Mutating a minibinder against a Roseivivax NUDIX domain protein

The target was a NUDIX domain protein from Roseivivax, or possibly one domain of it: MSNMCSRKLGINMEDGFHGAKLVLTLGSKLVVLRRDARPDLLWPGMLDLPGGAREGVETPQECALREVREETGLALSADHITDTLVRRDVRGAAFFFRIALETGWERKLHKGPEGQGLMLMRPEVFIHSNEAIPHFRTVVRRMMTLPDA

The starting binder had this sequence: MTADREGRHFEIRELPSDDPDIFHYAVAVTEGDGEPIPYRLTLRRYPDGSVTVSADEESQKKGKVAYYLAGNSAIAVYFEFN

Predicted starting complex, target first:
């Protein structure tokens, strides 16, 4: 019997990813970061999600978890992830992971090294805000409204 | 289709779907010498080319690390053929 139907996969989207972010909620509130307002930055002063650019050989999950720890102080693990969204662009794949934590985790928050303030807001506020990075509004809307599988 | 990653073995099978924008996958994940753990994953594609992957409620109650890795394997299968 030929084994041509039993084909090995590389996870090529993970190998070509450029960044990873979280749609992270604490109870009913979305964790949001305000970007520095300096005019030389991309999306200056806009609302952003925790996460950032890939460093080294890390996986998308490792990237997002490393960044959120730096930015918020929360030590999360891949066990907290419930859903994944992937977008492609000219730089490769951008990964977004859904993490929903119960109320009380906000006591562990502290400011990250980005200089942008942490904020908690209802997801609906972020989704409809003209101050939020436009394509992240779409990501949050989709991940907060996922149907049952 | 199969995949191996960091001591885990994945066996992925696409299931029938009545919706052209929804894909269903059965993924069996084996960790070391353990029994395969079955997951059911649903992928939804959107007009802008993005995709979401989620597990059914029964699958969400199983081994947490293997759960998100099963989702990544479904994503990989989807992009291989689409």
């Amino acid at each position: 019997m030929s084994n041509m139907c039993s084909r090995k996969l590389g996870i090529n989207m993970e190998d070509g990813f450029h960044g990873a972010k979280l749609v992270l909620t604490l109870g009913s509130k979305l964790v949001v970061l305000r970007r520095d307002a300096r005019p030389d930055l991309l999306w200056p002063g806009m609302l952003d999600l925790p996460g950032g650019a890939r460093e080294g050989v890390e996986t998308p999950q490792e990237c997002a978890l490393r960044e959120v720890r730096e930015e918020t102080g929360l030590a999360l693990s891949a066990d907290h992830i419930t859903d994944t969204l992937v977008r492609r662009d000219v730089r490769g794949a951008a990964f977004f992971f859904r993490i929903a934590l119960e109320t009380g985790w906000e006591r562990k928050l502290h400011k990250g090294p980005e200089g942008q303030g942490l904020m908690l807001m209802r997801p609906e506020v972020f989704i409809h805000s003209n101050e939020a990075i436009p394509h992240f509004r779409t990501v949050v809307r989709r991940m907060m409204t996922l149907p049952d599988a | 289709m199969t995949a191996d990653r960091e001591g885990r073995h994945f066996e992925i099978r696409e299931l029938p779907s009545d919706d052209p924008d929804i894909f269903h996958y059965a993924v069996a994940v084996t960790e070391g010498d353990g029994e395969p753990i079955p997951y059911r994953l649903t992928l939804r594609r959107y007009p802008d080319g993005s995709v979401t992957v989620s597990a059914d409620e029964e699958s969400q109650k199983k081994g947490k690390v293997a759960y998100y890795l099963a989702g990544n394997s479904a994503i990989a299968v989807y992009f291989e053929f689409n």

None of these binders was made or assayed, so every structure and binding effect below is a computed prediction.

Design 1. A3->S + Y46->Q + D56->Q was predicted to be severely damaging. In the starting binder, which was the first template, A3 on strand 1 had rested against target L9 and Y46 on strand 4 against target R142, while loop residue D56 had no lasting contact. The mutant could not be placed on the target with confidence. Losing the aromatic ring beside the arginine was a plausible cause, but the three mutations were never separated.

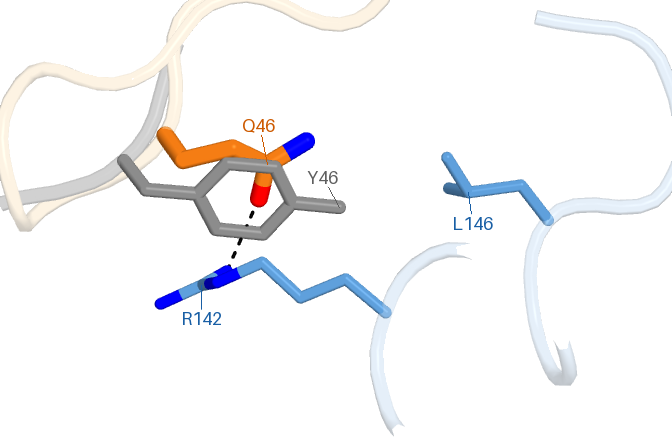
Binder Y46->Q with target R142 and L146, showing the old side chain in gray, the new one in orange and target residues in blue. Only one of the repeated predictions is pictured each time, with dashes for its possible hydrogen bonds; only those that persist from model to model count as bonds in the text.

Design 2. With G34->K + Y68->V + F81->N, predicted binding was weaker. Y68, on the binder's helix 2, had lain against target Q61 and A78, and valine reached neither. F81, on the same helix, lost a faint contact with target R7, and loop position 34 stayed clear of the target. The binder shifted, and its T2 lost backbone hydrogen bonds to target R7 and L9. The shortened side chain at 68 was a likely contributor, though not isolated here.

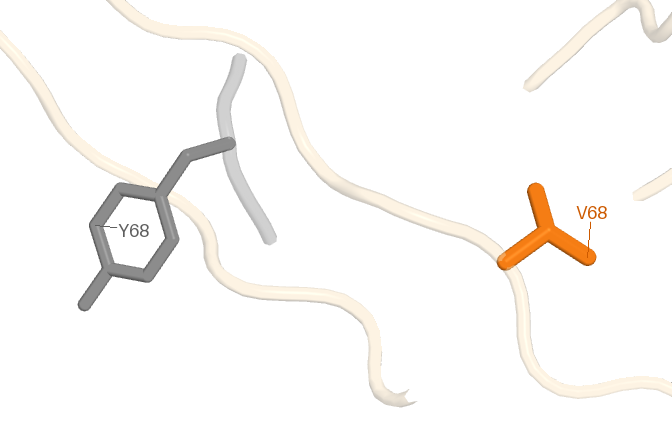
Binder Y68->V, with the old binder superimposed on the new pose and no target residue near enough to draw.

Design 3. N72->F was predicted to be tolerated, with little net change. On helix 2, the asparagine had hydrogen-bonded to target E14 and Q61, whereas phenylalanine packed against target Q61, F95 and F97. This site offered both polar and aromatic partners, and the new packing may have roughly repaid the lost hydrogen bonds. The template was unchanged.

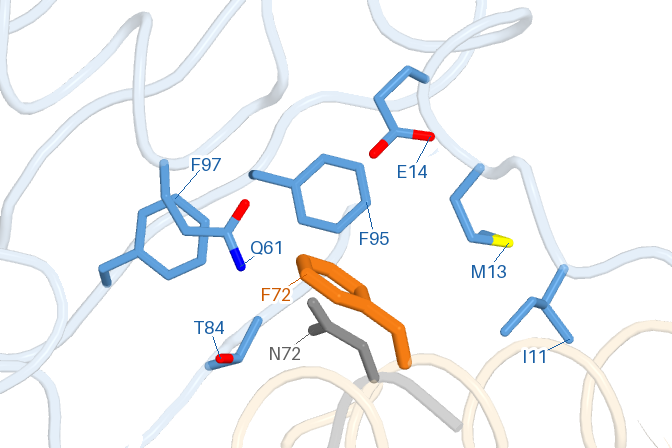
Binder N72->F among target residues including E14, Q61, F95 and F97.

Design 4. R44->S, on strand 4, was expected to hurt. The arginine had only grazed target P147, and serine made no stable contact. Elsewhere, binder Y67 lost its packing with target T82, and binder Y68 traded target A78 for F97. So faint a direct contact hardly explained the result, and the arginine may have mattered indirectly.

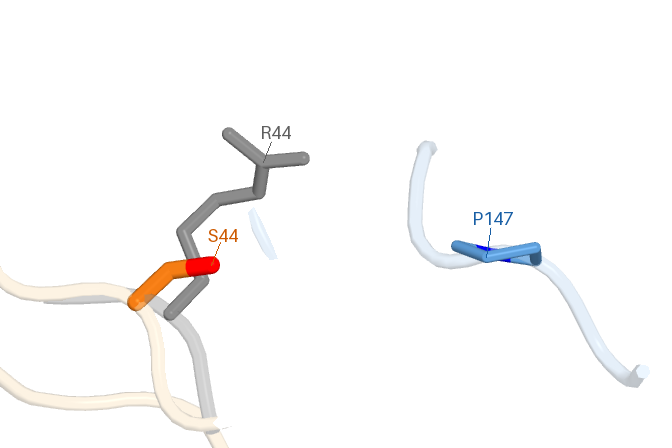
Binder R44->S with target P147.

Design 5. D21->N was predicted to be advantageous, and this design became the template. Neither side chain at this loop position made a lasting contact with the target. The mutation removed a negative charge while keeping nearly the same shape, but the contacts did not explain the gain.

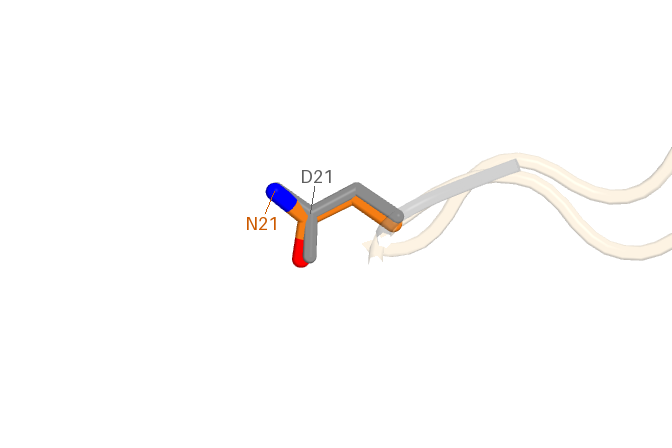
Binder D21->N, with no target residue close enough to show.

Design 6. R5->H was predicted to weaken binding. From strand 1, the arginine had formed salt bridges with target E14 and D15. Histidine only brushed E14, and binder Y67 also lost its packing with target T82. Being shorter and mostly uncharged at neutral pH, histidine was probably a poor partner for the two acidic residues.

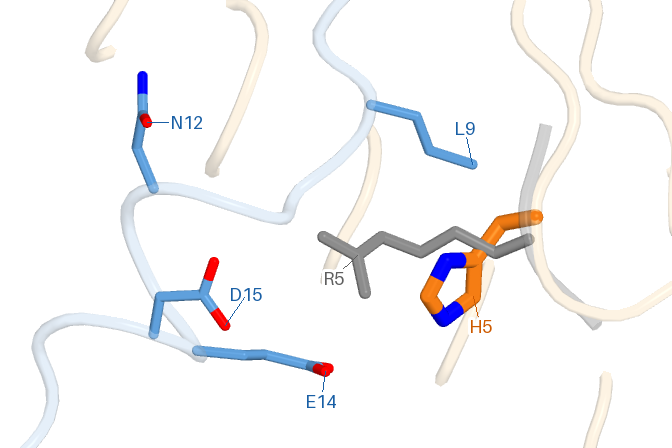
Binder R5->H with target L9, N12, E14 and D15.

Design 7. I75->D was inferior to the template by the score. The isoleucine, on helix 2, had nestled against target M13, T84 and V86. Aspartate held none of these contacts, the binder moved, and its T2 lost the backbone bonds to target R7 and L9. Burying a charge on a largely nonpolar surface is costly, which probably explained the displacement.

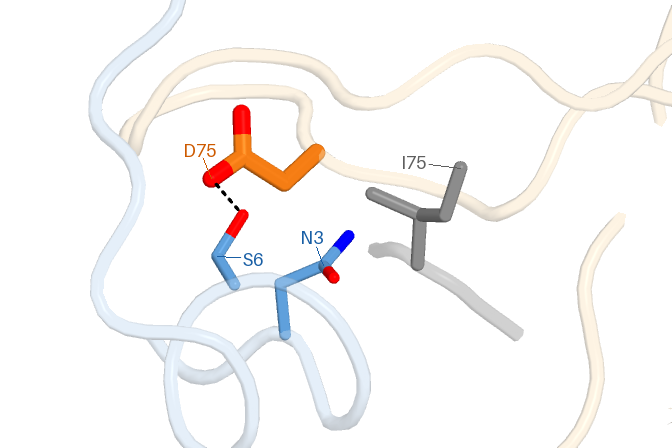
Binder I75->D with target N3 and S6, the old binder overlaid on the new pose.

Design 8. A76->D was predicted to strengthen binding and was carried forward. In the template, this helix 2 alanine had touched only target N12. Aspartate lay against target L9, I11 and N12 and hydrogen-bonded to the backbone of M13. Binder E80 also gained packing with target I11, although binder A3 lost target L9 and binder R5 lost its salt bridge to target E14. Unlike its neighbor at 75, this position faced a loop with an available backbone amide, which likely gave the carboxylate the partner it needed.

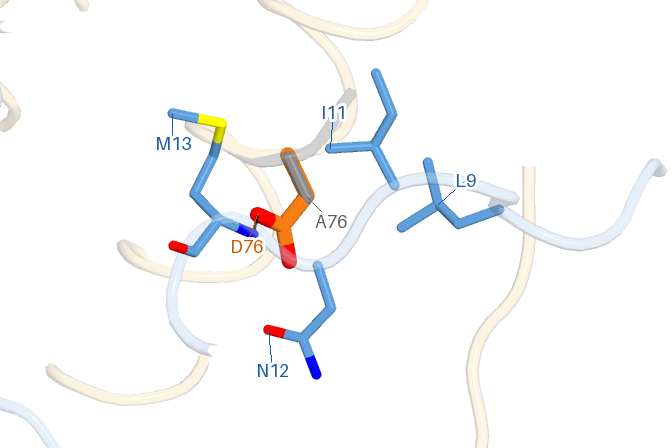
Binder A76->D with target L9, I11, N12 and M13.

Design 9. V65->R + A66->K + E80->L, all on helix 2, gave weaker predicted binding. Position 65 still only skimmed target D79, and position 66 stayed out of contact. E80 had packed against target L9 and I11 and hydrogen-bonded to the backbone of G10 and I11, while leucine kept just a light touch on L9. A hydrocarbon side chain cannot accept those bonds, so E80->L was the likeliest cause, though it was not tried alone.

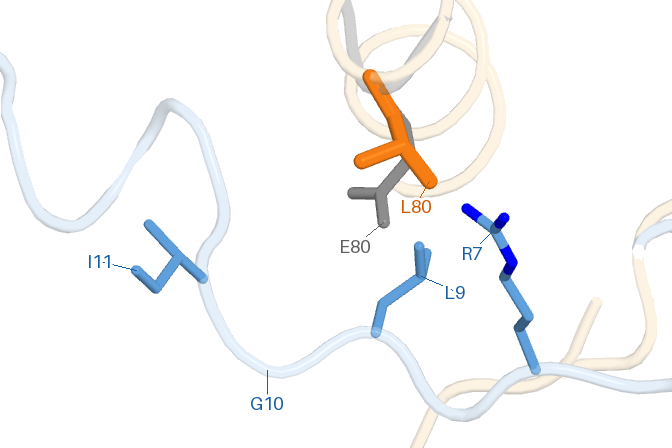
Binder E80->L with target R7, L9, G10 and I11.

Design 10. Y68->L was predicted to be damaging. The tyrosine had hydrogen-bonded to target Q61 and packed against Q61 and I81, but leucine found no stable partner. The binder shifted, bringing its A66 against target Q61 and A78 and breaking the backbone pairing of its T2. Hydrophobicity alone apparently could not replace the reach, flat ring and hydroxyl of tyrosine.

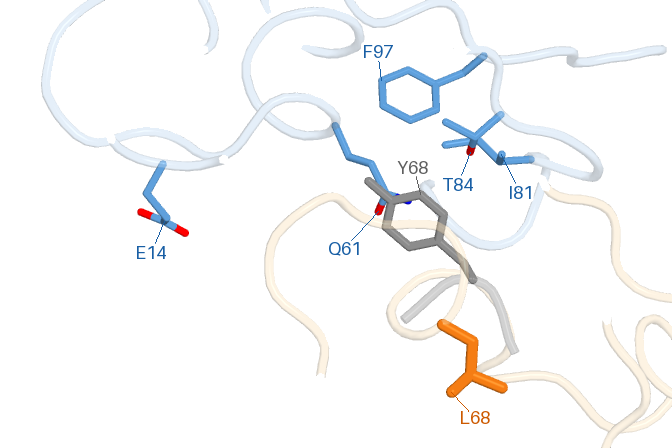
Binder Y68->L with target E14, Q61, I81, T84 and F97.

Design 11. D76->E was expected to hurt binding. Glutamate kept the hydrogen bond to the backbone of target M13 and the packing with I11 and N12, while exchanging contact with L9 for contact with M13. The contacts gave no clear explanation. Since charge was unchanged, the longer, more flexible side chain may simply have fitted the loop less well.

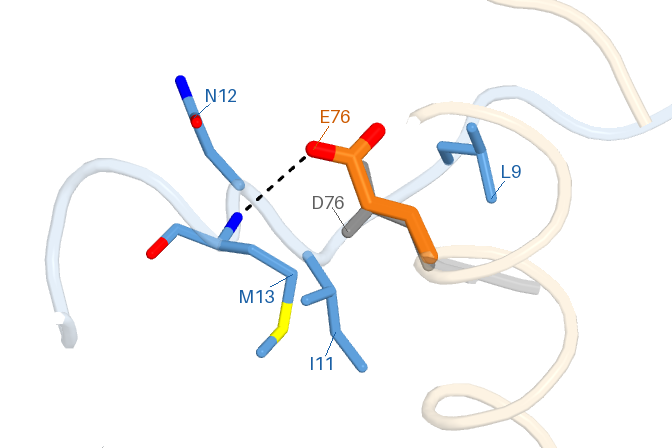
Binder D76->E with target L9, I11, N12 and M13.

Design 12. E57->K + Y67->M + N72->F was superior by the score and became the new template. Position 57, on helix 1, had no lasting contact before or after. On helix 2, Y67 had packed against target T82, whereas methionine only grazed I81 and T82. F72 replaced a hydrogen bond to target E14 with packing against E14, Q61, F95 and F97. Binder R5 regained its salt bridge to target E14, and binder E6 gained a hydrogen bond to target Q61. N72->F alone had been neutral on an earlier template, so no single mutation could be credited.

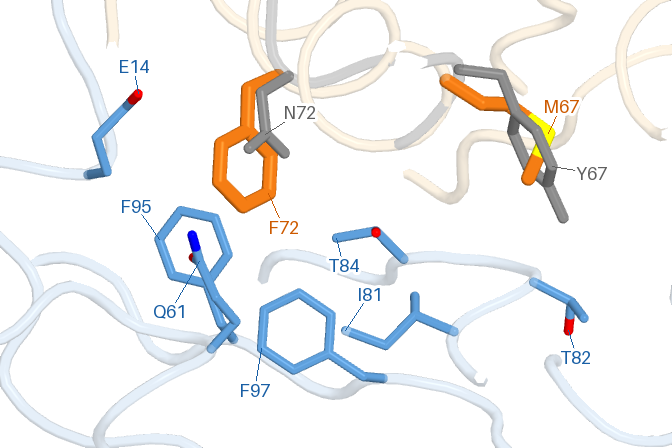
Binder N72->F + Y67->M with target residues including E14, Q61, T82, F95 and F97.

Design 13. Predicted binding was weaker with K64->R + V65->R + E80->L. On helix 2, position 64 still rested against target D79, and position 65 remained marginal. Leucine at 80 packed against target I11 but lacked the glutamate's salt bridge to R7 and its bonds to the backbone of G10 and I11. This echoed design 9 and again suggested a need for the carboxylate, although V65->R was also present both times.

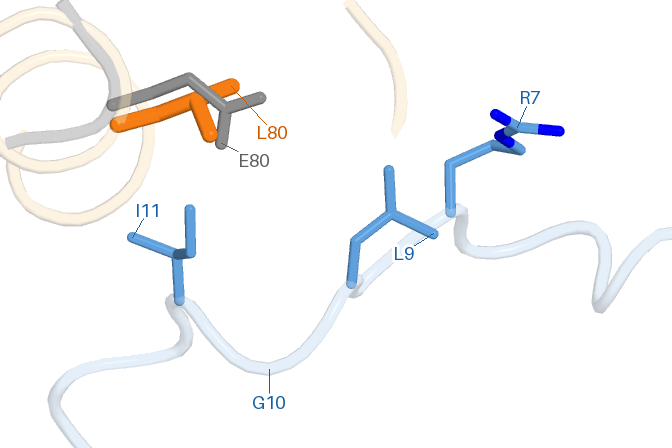
Binder E80->L beside target R7, L9, G10 and I11.

Design 14. Y68->V, now on its own, was predicted to weaken binding. The hydrogen bond to target Q61 and the packing with Q61, A78 and I81 all disappeared. The binder again shifted, and its M1 and T2 lost contacts with the target's R7 to L9 stretch. Together with designs 2 and 10, this suggested that the tyrosine helped hold the whole binder in position.

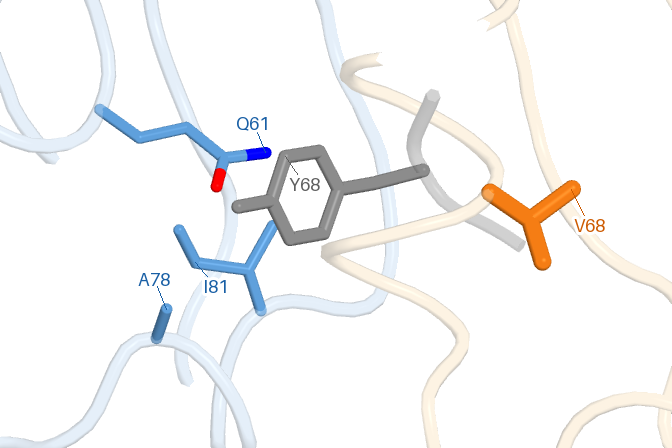
Binder Y68->V with target Q61, A78 and I81.

Design 15. V65->N left predicted binding about the same and was not retained. The valine had made slight contact with target D79, and the mutant formed a backbone hydrogen bond with that residue, while binder D76 lost its packing with target L9. This helix 2 position seemed peripheral, accepting either a nonpolar or a polar side chain of modest size.

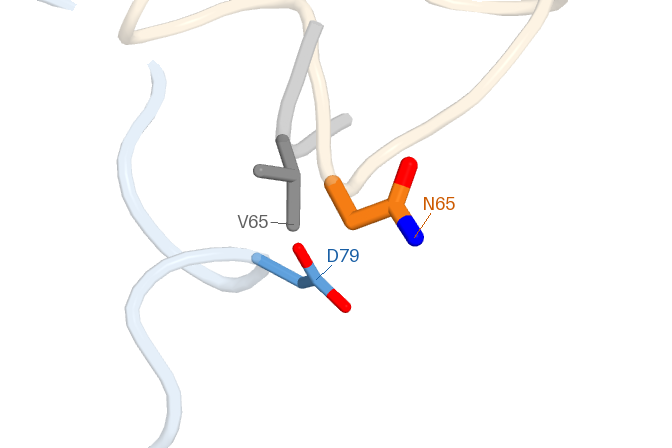
Binder V65->N with target D79.

Design 16. G71->Q was predicted to be tolerated but brought no gain, so the template stayed. The helix 2 glycine had no lasting contact, whereas glutamine hydrogen-bonded to the backbone of target T82 and T84 and to the T84 side chain. Meanwhile, binder D76 lost contact with target L9, and binder E80 lost its salt bridge to target R7. Those losses, or the cost of stripping water from the amide, may have offset the new bonds.

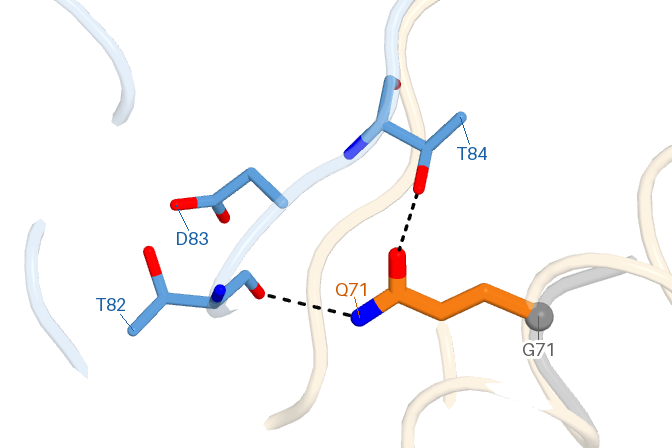
Binder G71->Q with target T82, D83 and T84.

Design 17. K64->R made little difference to predicted binding and was not kept. Both long, basic side chains packed against target D79 from helix 2, though binder E80 lost its salt bridge to target R7. This mutation was therefore unlikely to have caused the decline in design 13 by itself.

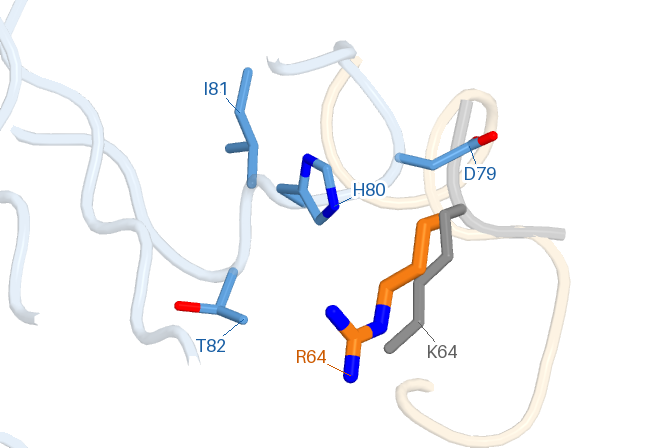
Binder K64->R with target D79, H80, I81 and T82.

The best binder was design 12, which carried D21->N + E57->K + Y67->M + N72->F + A76->D. It had a confidently modelled interface and was far superior to the starting binder by the score.

Its sequence was: MTADREGRHFEIRELPSDDPNIFHYAVAVTEGDGEPIPYRLTLRRYPDGSVTVSADKESQKKGKVAMYLAGFSAIDVYFEFN

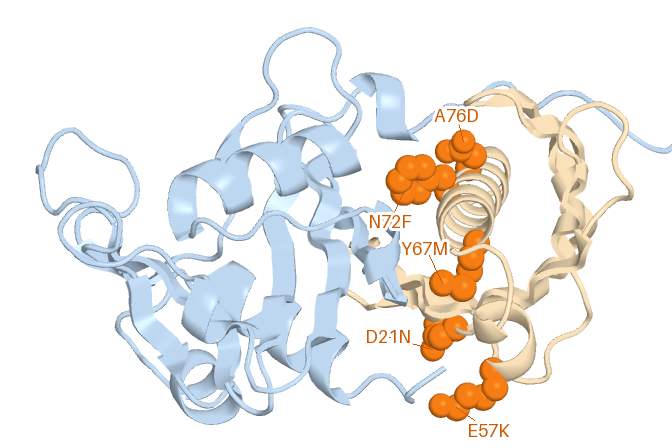
The final complex, with the target in pale blue, the binder in pale orange and side chains that differ from the start as orange spheres.

The predictions favored a binder that paired its backbone with the target in two places, T2 with target R7 and L9, and V51 and V53 with target V86 and T84, and laid helix 2 on the adjoining surface. On that helix, they favored tyrosine at 68 for target Q61, A78 and I81, a hydrophobic residue at 75 for target M13, T84 and V86, and aspartate at 76 for the backbone of target M13. Glutamate at 80 appeared to suit target R7, G10 and I11, though that evidence came from combined mutations. Position 72 accepted asparagine or phenylalanine, the latter reaching target F95 and F97, and positions 64, 65 and 71 allowed some variation.

Outside the helix, the predictions favored arginine at binder position 5, facing target E14, and, for unclear reasons, arginine at 44 and asparagine at 21. Keeping binder Y46 beside target R142 looked prudent. The predictions argued against a smaller aliphatic residue at 68, an acidic residue at 75, a longer acid at 76 and, less certainly, leucine at 80.